# Reading a minibinder interface on a Glaciecola DUF2141 protein

The binder covers a surface made mostly of loops on its target, a DUF2141 domain-containing protein from Glaciecola. Hydrophobic side chains lie there among glycines and a few charged groups. Every structure and outcome below comes from computation, with no binding ever measured.

Target sequence: MNLFQQLTLGSILVLSATAFTQAAEIQLTVSNIQVAKGSIQIAIFNSEETYNNGKAVVTKSIKVTADKLDVSFPNLIDGEYAIKLLHDENDNGRLDTNLVGMPTEGYGFSNNAGRFGPASYADANFAVVGDTPITINIR

Starting binder: MEEEWEELIELLSENGSEGEREFIRGAVERARELVESGEVSPDEAEELLLSIADFLYKRAGADEEFYRRSVAQIRELMREVRAAQ

Modelled complex:
Amino acid sequence: MNLFQQLTLGSILVLSATAFTQAAEIQLTVSNIQVAKGSIQIAIFNSEETYNNGKAVVTKSIKVTADKLDVSFPNLIDGEYAIKLLHDENDNGRLDTNLVGMPTEGYGFSNNAGRFGPASYADANFAVVGDTPITINIR
Amino acid sequence: MEEEWEELIELLSENGSEGEREFIRGAVERARELVESGEVSPDEAEELLLSIADFLYKRAGADEEFYRRSVAQIRELMREVRAAQ
């Protein structure tokens, strides 16, 4: 190796303006699951528009085997999110309700919103910055 | 009777946000529509209204005193509904 190869100007490190993609993660705990049957349907939304029109950015269905479960959603961009849960006890893919719209199965929303029924995005949204633990109790 | 239905809506939704109040109003109005159209009996309408109180207590975190007031108001309303038949 000759001396001239060492004079290549010392590797000018050109920092490309690569977009900083912080790989954020939602670390969800679902608690208060009343019966060990069926599945928890999880839908995550990243805007008020998608929340209101039901167009989740991530969905997952997890078979219930206990009264609590932990699930992670990696590779998210920092931002605002909202989560809807449904305990689909009969695996029909929807929240069953009676004739006046009262849920007959378990449900949940981020921030434990939706005390009196479906939560608004304003009540359910939360910030995701990096690894974000959140607990939602099934109602 | 319009006043009594509105009084139930106000009681059941007294601690709700605007969206929660609209949800409860819709549920009560639906029960009223069903009983007034004859699609459900007064007994069935009472069960539907009680399901709202049960929901608020069991799933939405209302306390026991609120639950008892809600049940009492529903039964009073339904006594008047039956008397008007």
């Amino acid at each position: 190796m000759n001396l001239f190869q060492q004079l290549t100007l010392g590797s000018i490190l050109v920092l490309s303006a690569t977009a900083f993609t912080q790989a954020a993660e939602i670390q969800l705990t679902v608690s208060n699951i009343q019966v060990a049957k069926g599945s928890i349907q999880i839908a995550i939304f990243n805007s008020e528009e998608t929340y209101n029109n039901g167009k989740a950015v991530v969905t997952k269905s997890i078979k219930v085997t206990a009264d609590k479960l932990d699930v992670s959603f990696p590779n998210l961009i920092d931002g605002e999110y909202a989560i809807k849960l449904l305990h689909d006890e009969n695996d029909n893919g929807r929240l069953d309700t009676n004739l006046v719209g009262m849920p007959t199965e378990g449900y949940g929303f981020s921030n434990n919103a939706g005390r009196f029924g479906p939560a608004s995005y304003a009540d359910a949204n939360f910030a995701v910055v990096g690894d974000t633990p959140i607990t939602i109790n099934i109602r | 009777m319009e006043e009594e239905w509105e009084e139930l809506i106000e009681l059941l939704s007294e601690n709700g946000s605007e969206g929660e109040r609209e949800f409860i109003r819709g549920a009560v109005e639906r029960a009223r529509e069903l009983v007034e159209s004859g699609e459900v009996s007064p007994d069935e309408a009472e069960e539907l209204l009680l399901s709202i109180a049960d929901f608020l207590y069991k799933r939405a975190g209302a306390d026991e005193e609120f639950y008892r007031r809600s049940v009492a108001q529903i039964r009073e309303l339904m006594r008047e509904v039956r008397a008007a038949q």

Each design makes substitutions in the reference, the best binder so far, which is initially the starting one. Residues numbered up to 85 belong to the helical binder, and those from 98 onward to the target.

## Design 1

In helix 2, F23 lies against target M102, F116, G117 and P118, and L34 against L99. In helix 3, R59 rests on R139 and hydrogen-bonds to its backbone. What do F23M, L34F and R59F do?

Prediction: The design is inferior by the score, and the reference stays. No reliable bound arrangement emerges. Losing a ring and a hydrogen-bond donor may both matter, but their effects cannot be separated.

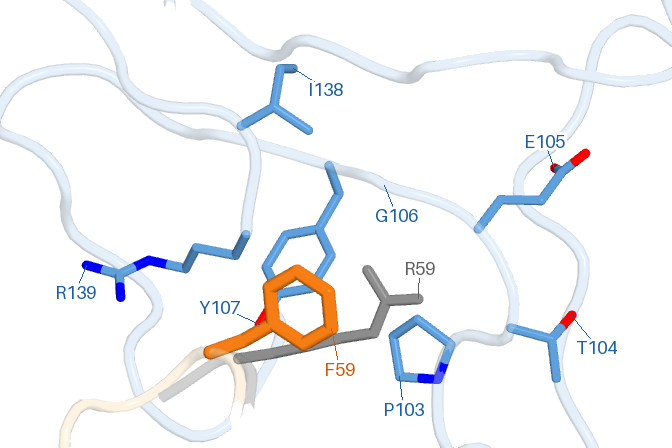
R59F overlaid on the reference pose near target E105, Y107 and R139, with the old side chain gray, the new one orange and target residues blue. The close-ups each come from a single predicted structure, whose polar contacts are dashed; some don't hold up in repeat predictions, and the text doesn't count them.

## Design 2

Among the binder's loop residues, S17 grazes target D123, while G19 and A62 make no lasting contact. How do S17P, G19R and A62V fare?

Prediction: Predicted affinity is higher, and all three substitutions enter the reference. R19 hydrogen-bonds to the P118 backbone and rests on S120. P17 brushes F116, V62 brushes R115 and F116, and R59 gains a hydrogen bond to the E105 backbone. Arginine's reach or proline's rigidity could help, though neither is tested alone.

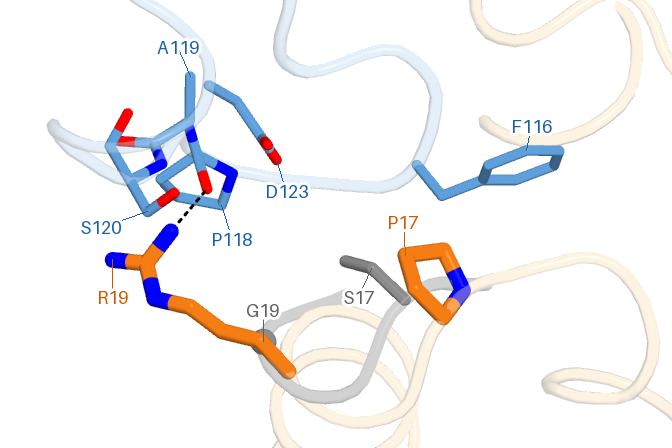
G19R and S17P with target F116, P118, S120 and D123.

## Design 3

The binder's loop residue G16 only skims target F116. What follows from adding a methyl group with G16A?

Prediction: Predicted affinity is much higher, and this becomes the reference. A16 now packs against F116, as does P17, while R19 leaves S120. Alanine probably supplies a small nonpolar surface for the ring and restrains a loop that glycine leaves flexible.

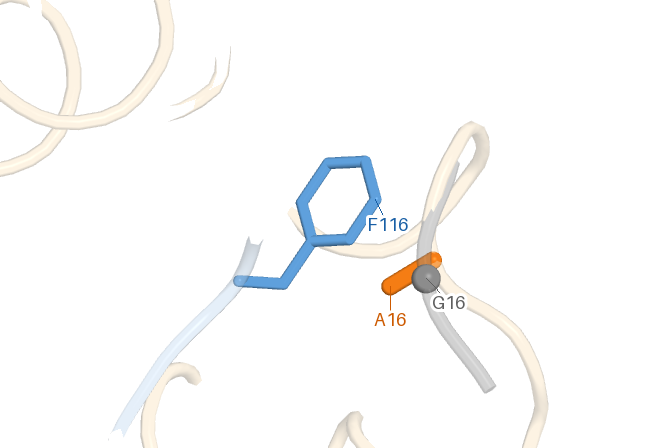
G16A beside target F116.

## Design 4

Loop residue A16 touches target F116. F23 in helix 2 covers G101, M102, G117 and P118, and F55 in helix 3 meets M102, P103, Y107 and F116. What is the effect of A16K, F23E and F55V?

Prediction: The design is far inferior by the score, and its placement on the target is uncertain. Removing two central rings while adding charges plausibly undoes the hydrophobic packing.

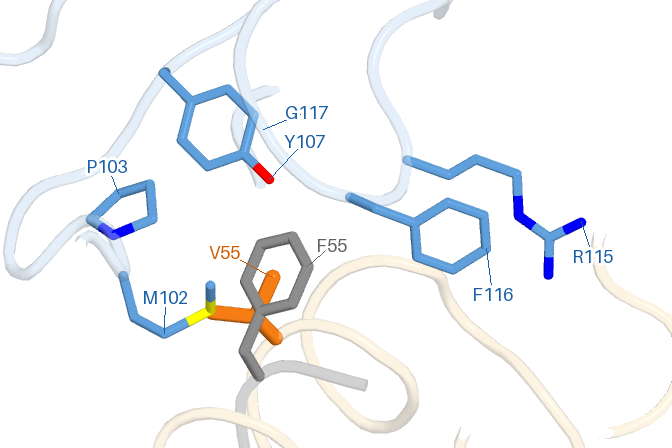
F55V with target M102, P103, Y107 and F116.

## Design 5

F23 sits over target G101, M102, G117 and P118. What happens when F23Y adds a hydroxyl to its ring?

Prediction: Predicted affinity is about the same, so the reference keeps F23. Y23 retains the packing on M102, G117 and P118 and hydrogen-bonds to the G101 backbone. That bond may only repay the cost of taking the hydroxyl out of water.

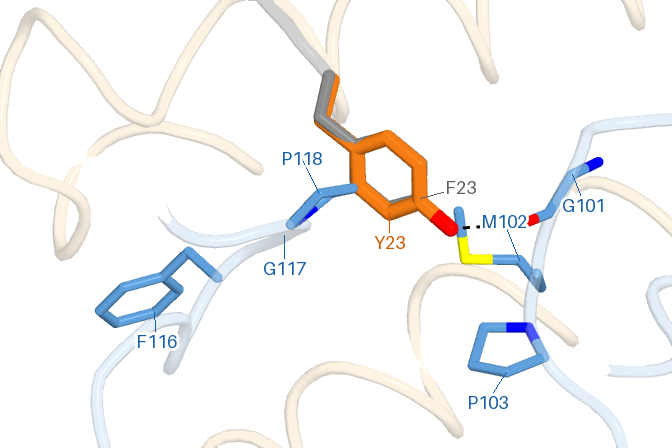
F23Y with target G101, M102, G117 and P118.

## Design 6

F23W puts a larger ring system where F23 meets the same four target residues. How does it compare?

Prediction: Predicted affinity is much lower. W23 touches M102, F116, G117 and P118 but not G101, and binder A27 loses V100. The bulkier indole may nudge helix 2 away from the target loop.

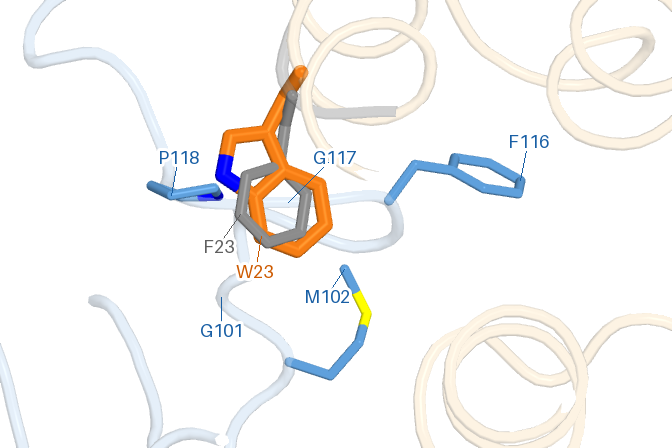
F23W with target G101, M102, F116, G117 and P118.

## Design 7

What does F23E do by itself, replacing the ring on target G101, M102, G117 and P118 with a carboxylate?

Prediction: This design is far inferior by the score and has no dependable docked structure. A charge is probably costly to bury on this largely nonpolar patch. The substitution alone could account for design 4's result, though its companions there may also do harm.

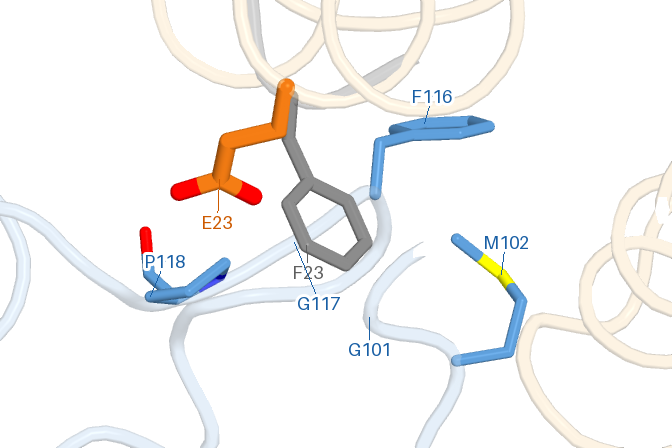
F23E overlaid on the reference pose, with target G101, M102, G117 and P118.

## Design 8

Loop residue E20 touches target F116 and lies near the like-charged D123. L34 in helix 2 meets L99, and L56 in helix 3 meets F116. What comes of E20R, L34F and L56I?

Prediction: Predicted affinity is much lower. R20 stays on F116 and hydrogen-bonds to the F116 and P118 backbones, F34 keeps L99, and I52 gains V100. However, I56 only grazes F116, N15 loses it, and F23 loses G117 and P118. The lost packing seems to outweigh the new bonds.

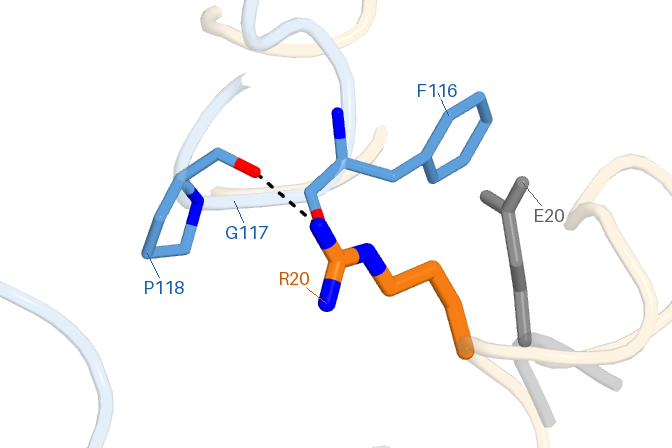
E20R with target F116, G117 and P118, the reference overlaid on the new pose.

## Design 9

In the reference, loop residue R19 forms a salt bridge with target D123. In helix 3, L48 contacts N98, L99 and V100, while A60 nestles against R115 and F116, its backbone hydrogen-bonding to R115. What do R19E, L48D and A60L bring?

Prediction: By the score the design is far inferior, with no trustworthy pose. E19 could repel D123, D48 puts charge by nonpolar side chains, and L60 may be too large. Any of these could be responsible.

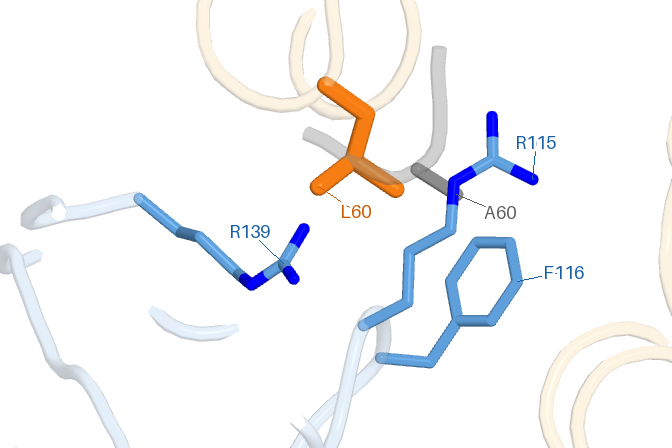
A60L with target R115, F116 and R139.

## Design 10

A27, in helix 2, rests on target V100. What does the long, charged side chain of A27R do here?

Prediction: Predicted affinity is much lower. R27 hydrogen-bonds to the V100 backbone and lies along G101 and M102, while R59 loses its contact with Y107. Arginine may shift a close fit that alanine permits, at a cost the new bond cannot cover.

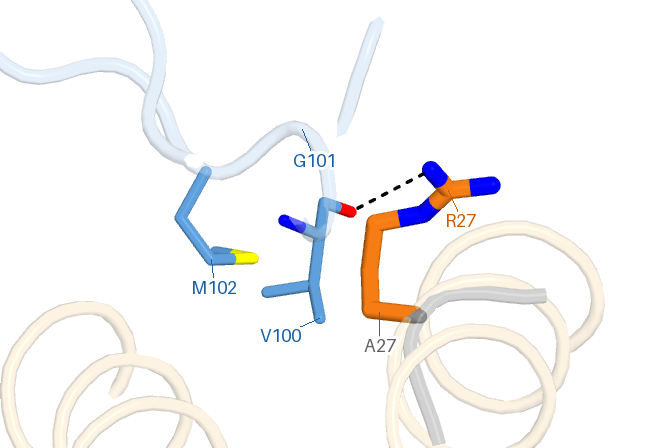
A27R with target V100, G101 and M102.

## Design 11

In the loops, A16 packs against target F116, and V62 brushes R115 and F116. R30 in helix 2 leans on V100. How does the binder respond to A16R, R30W and V62M?

Prediction: It is far inferior by the score, and the complex cannot be modelled with confidence. Arginine may crowd the spot that suits alanine, but the other substitutions could also contribute.

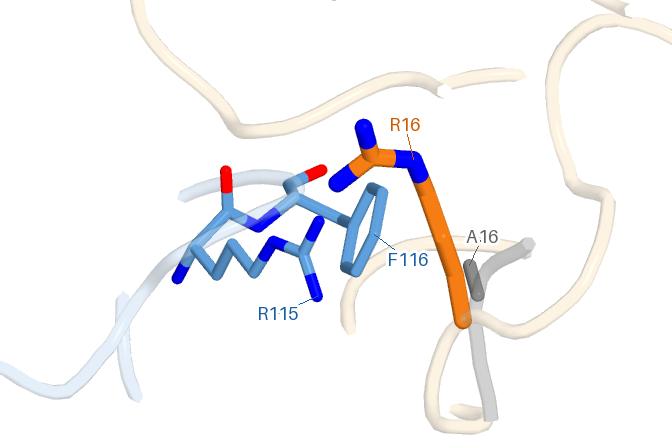
A16R overlaid on the reference pose, with target R115 and F116.

## Design 12

Loop residue R19 pairs with target D123, F23 in helix 2 covers G101, M102, G117 and P118, and L56 in helix 3 touches F116. Where do R19K, F23S and L56F leave the design?

Prediction: Predicted affinity is much lower. Neither K19 nor S23 holds a steady contact, and N15 loses F116. F56 still meets F116, I52 gains V100, and E20 is no longer near D123. These probably cannot make up for the missing ring and salt bridge.

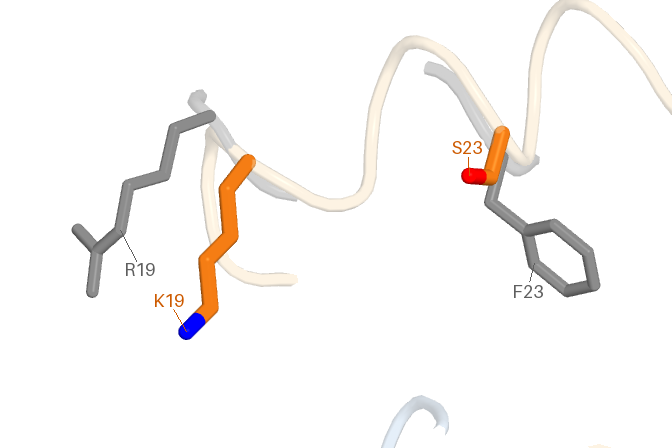
F23S and R19K, with the reference overlaid on the new pose and no target residue near enough to draw.

## Design 13

In the loops, P17 contacts target F116 and G61 skims R115. F55 in helix 3 spans M102, P103, Y107 and F116. What results from P17F, F55A and G61S?

Prediction: The design is far inferior by the score, and its binding mode is unresolved. Alanine likely leaves a gap where F55 sat, although both loop substitutions could alter the backbone too.

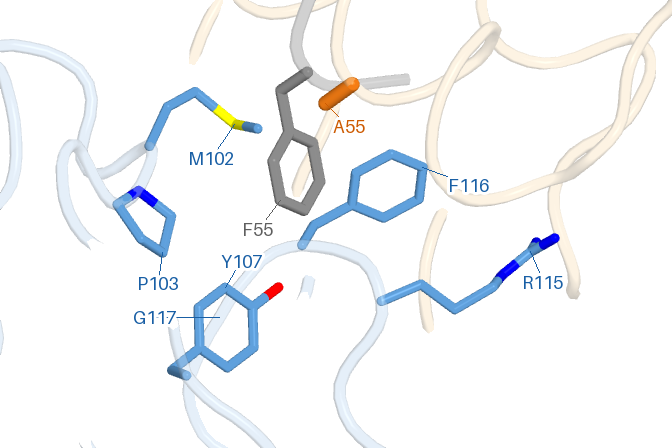
F55A with target M102, P103, Y107 and F116.

## Design 14

N15, A16 and E20 all touch target F116 from one binder loop, with E20 also near D123. What do N15D, A16K and E20R change?

Prediction: Predicted affinity is much lower, and no convincing pose is found. New charges around F116 may disrupt its packing, outweighing any relief of repulsion from D123.

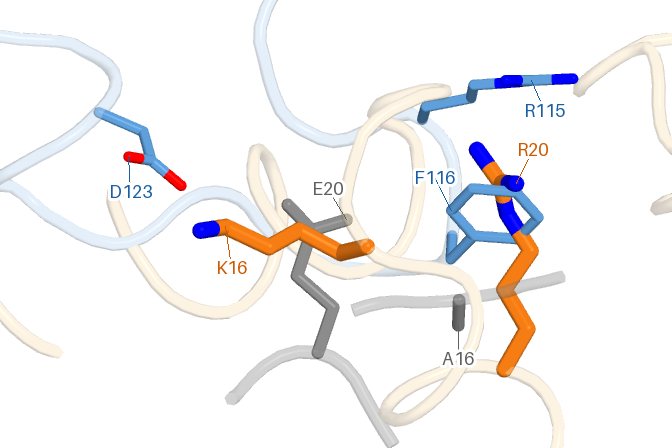
E20R and A16K overlaid on the reference pose, with target R115, F116 and D123.

## Design 15

In helix 2, F23 covers target G101, M102, G117 and P118, and R30 touches V100. R59 in helix 3 lies against Y107 and R139, hydrogen-bonding to the R139 backbone. How do F23V, R30P and R59L compare?

Prediction: They give a design far inferior by the score, with an uncertain interface. Valine covers less than a ring, proline can break a helix, and leucine lacks a side-chain donor, so there are several possible causes.

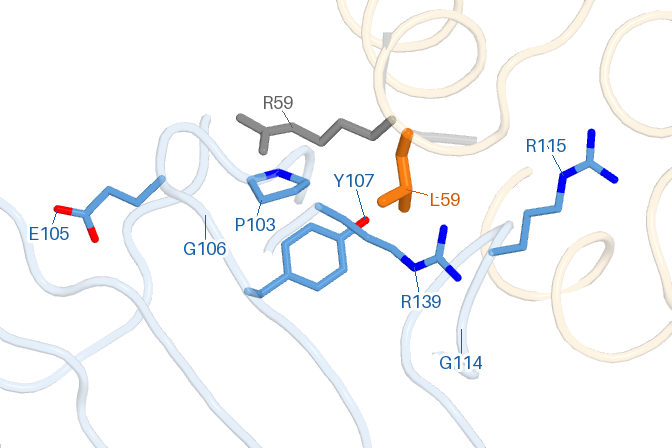
R59L overlaid on the reference pose, with target E105, Y107 and R139.

## Design 16

L34 in helix 2 meets target L99. In helix 3, L48 meets N98, L99 and V100, and R59 meets Y107 and R139. What is expected of L34Y, L48F and R59D?

Prediction: Predicted affinity is much lower, and the binder cannot be placed reliably. Two rings may overcrowd L99, while aspartate cannot donate arginine's hydrogen bond.

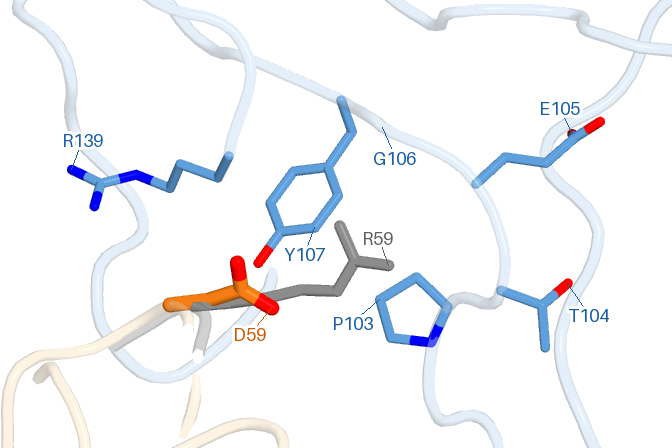
R59D overlaid on the reference pose, with target E105, Y107 and R139.

## Design 17

Loop residue N15 touches target F116, F23 in helix 2 covers G101, M102, G117 and P118, and R59 in helix 3 engages Y107 and R139. What happens with N15Y, F23Q and R59Y?

Prediction: The design is far inferior by the score and yields no credible complex. Polar glutamine at position 23 is a reasonable suspect, given F23E, but the tyrosines are not tested separately.

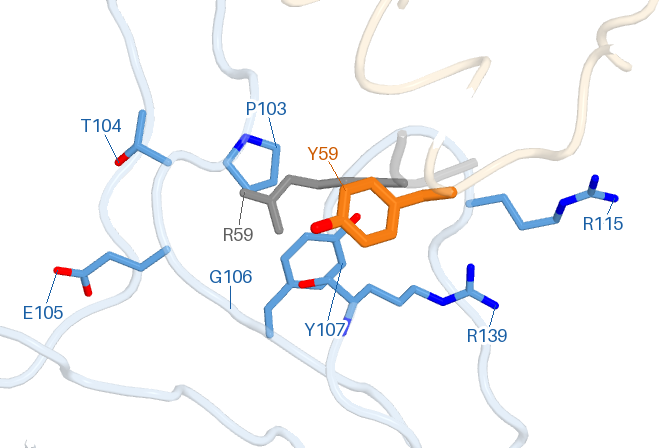
R59Y with target E105, Y107, R115 and R139.

## What this target wants

Design 3 is the best overall. It carries G16A, S17P, G19R and A62V, and its predicted affinity is much higher than the starting binder's, with a confidently modelled interface.

Final binder: MEEEWEELIELLSENAPEREREFIRGAVERARELVESGEVSPDEAEELLLSIADFLYKRAGVDEEFYRRSVAQIRELMREVRAAQ

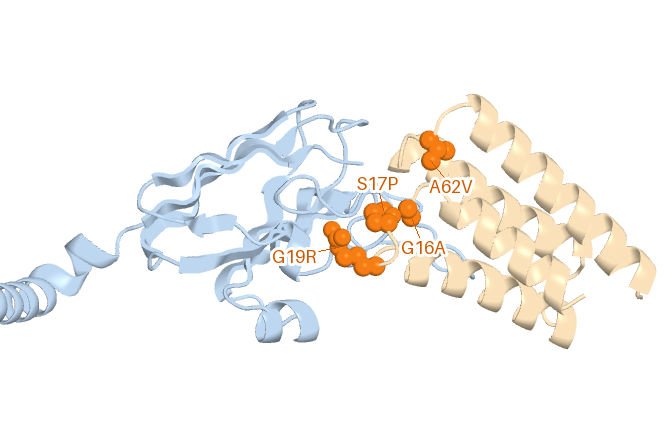
The whole final complex, with the target pale blue, the binder pale orange and the substituted side chains as orange spheres.

The predictions favor close packing around target F116, supplied by binder N15, A16, P17, E20, F55, L56 and A60. The clearest gain comes from alanine in place of glycine at 16. Position 23 suits phenylalanine or tyrosine over target M102, G117 and P118, and the small A27 suits V100.

Other preferences are less certain, resting on contacts and combined substitutions. They include a ring at 55 and aliphatic side chains at 34, 48 and 52 along target L99, V100 and M102, with R30 also on V100. At the edges, R19 pairs with D123, S51 hydrogen-bonds to N98, and R59 to the R139 backbone.

The predictions argue against tryptophan or glutamate at 23, arginine at 27 and, more tentatively, long charged side chains at 16. On this surface, an added hydrogen bond does not appear worth disturbing the existing packing.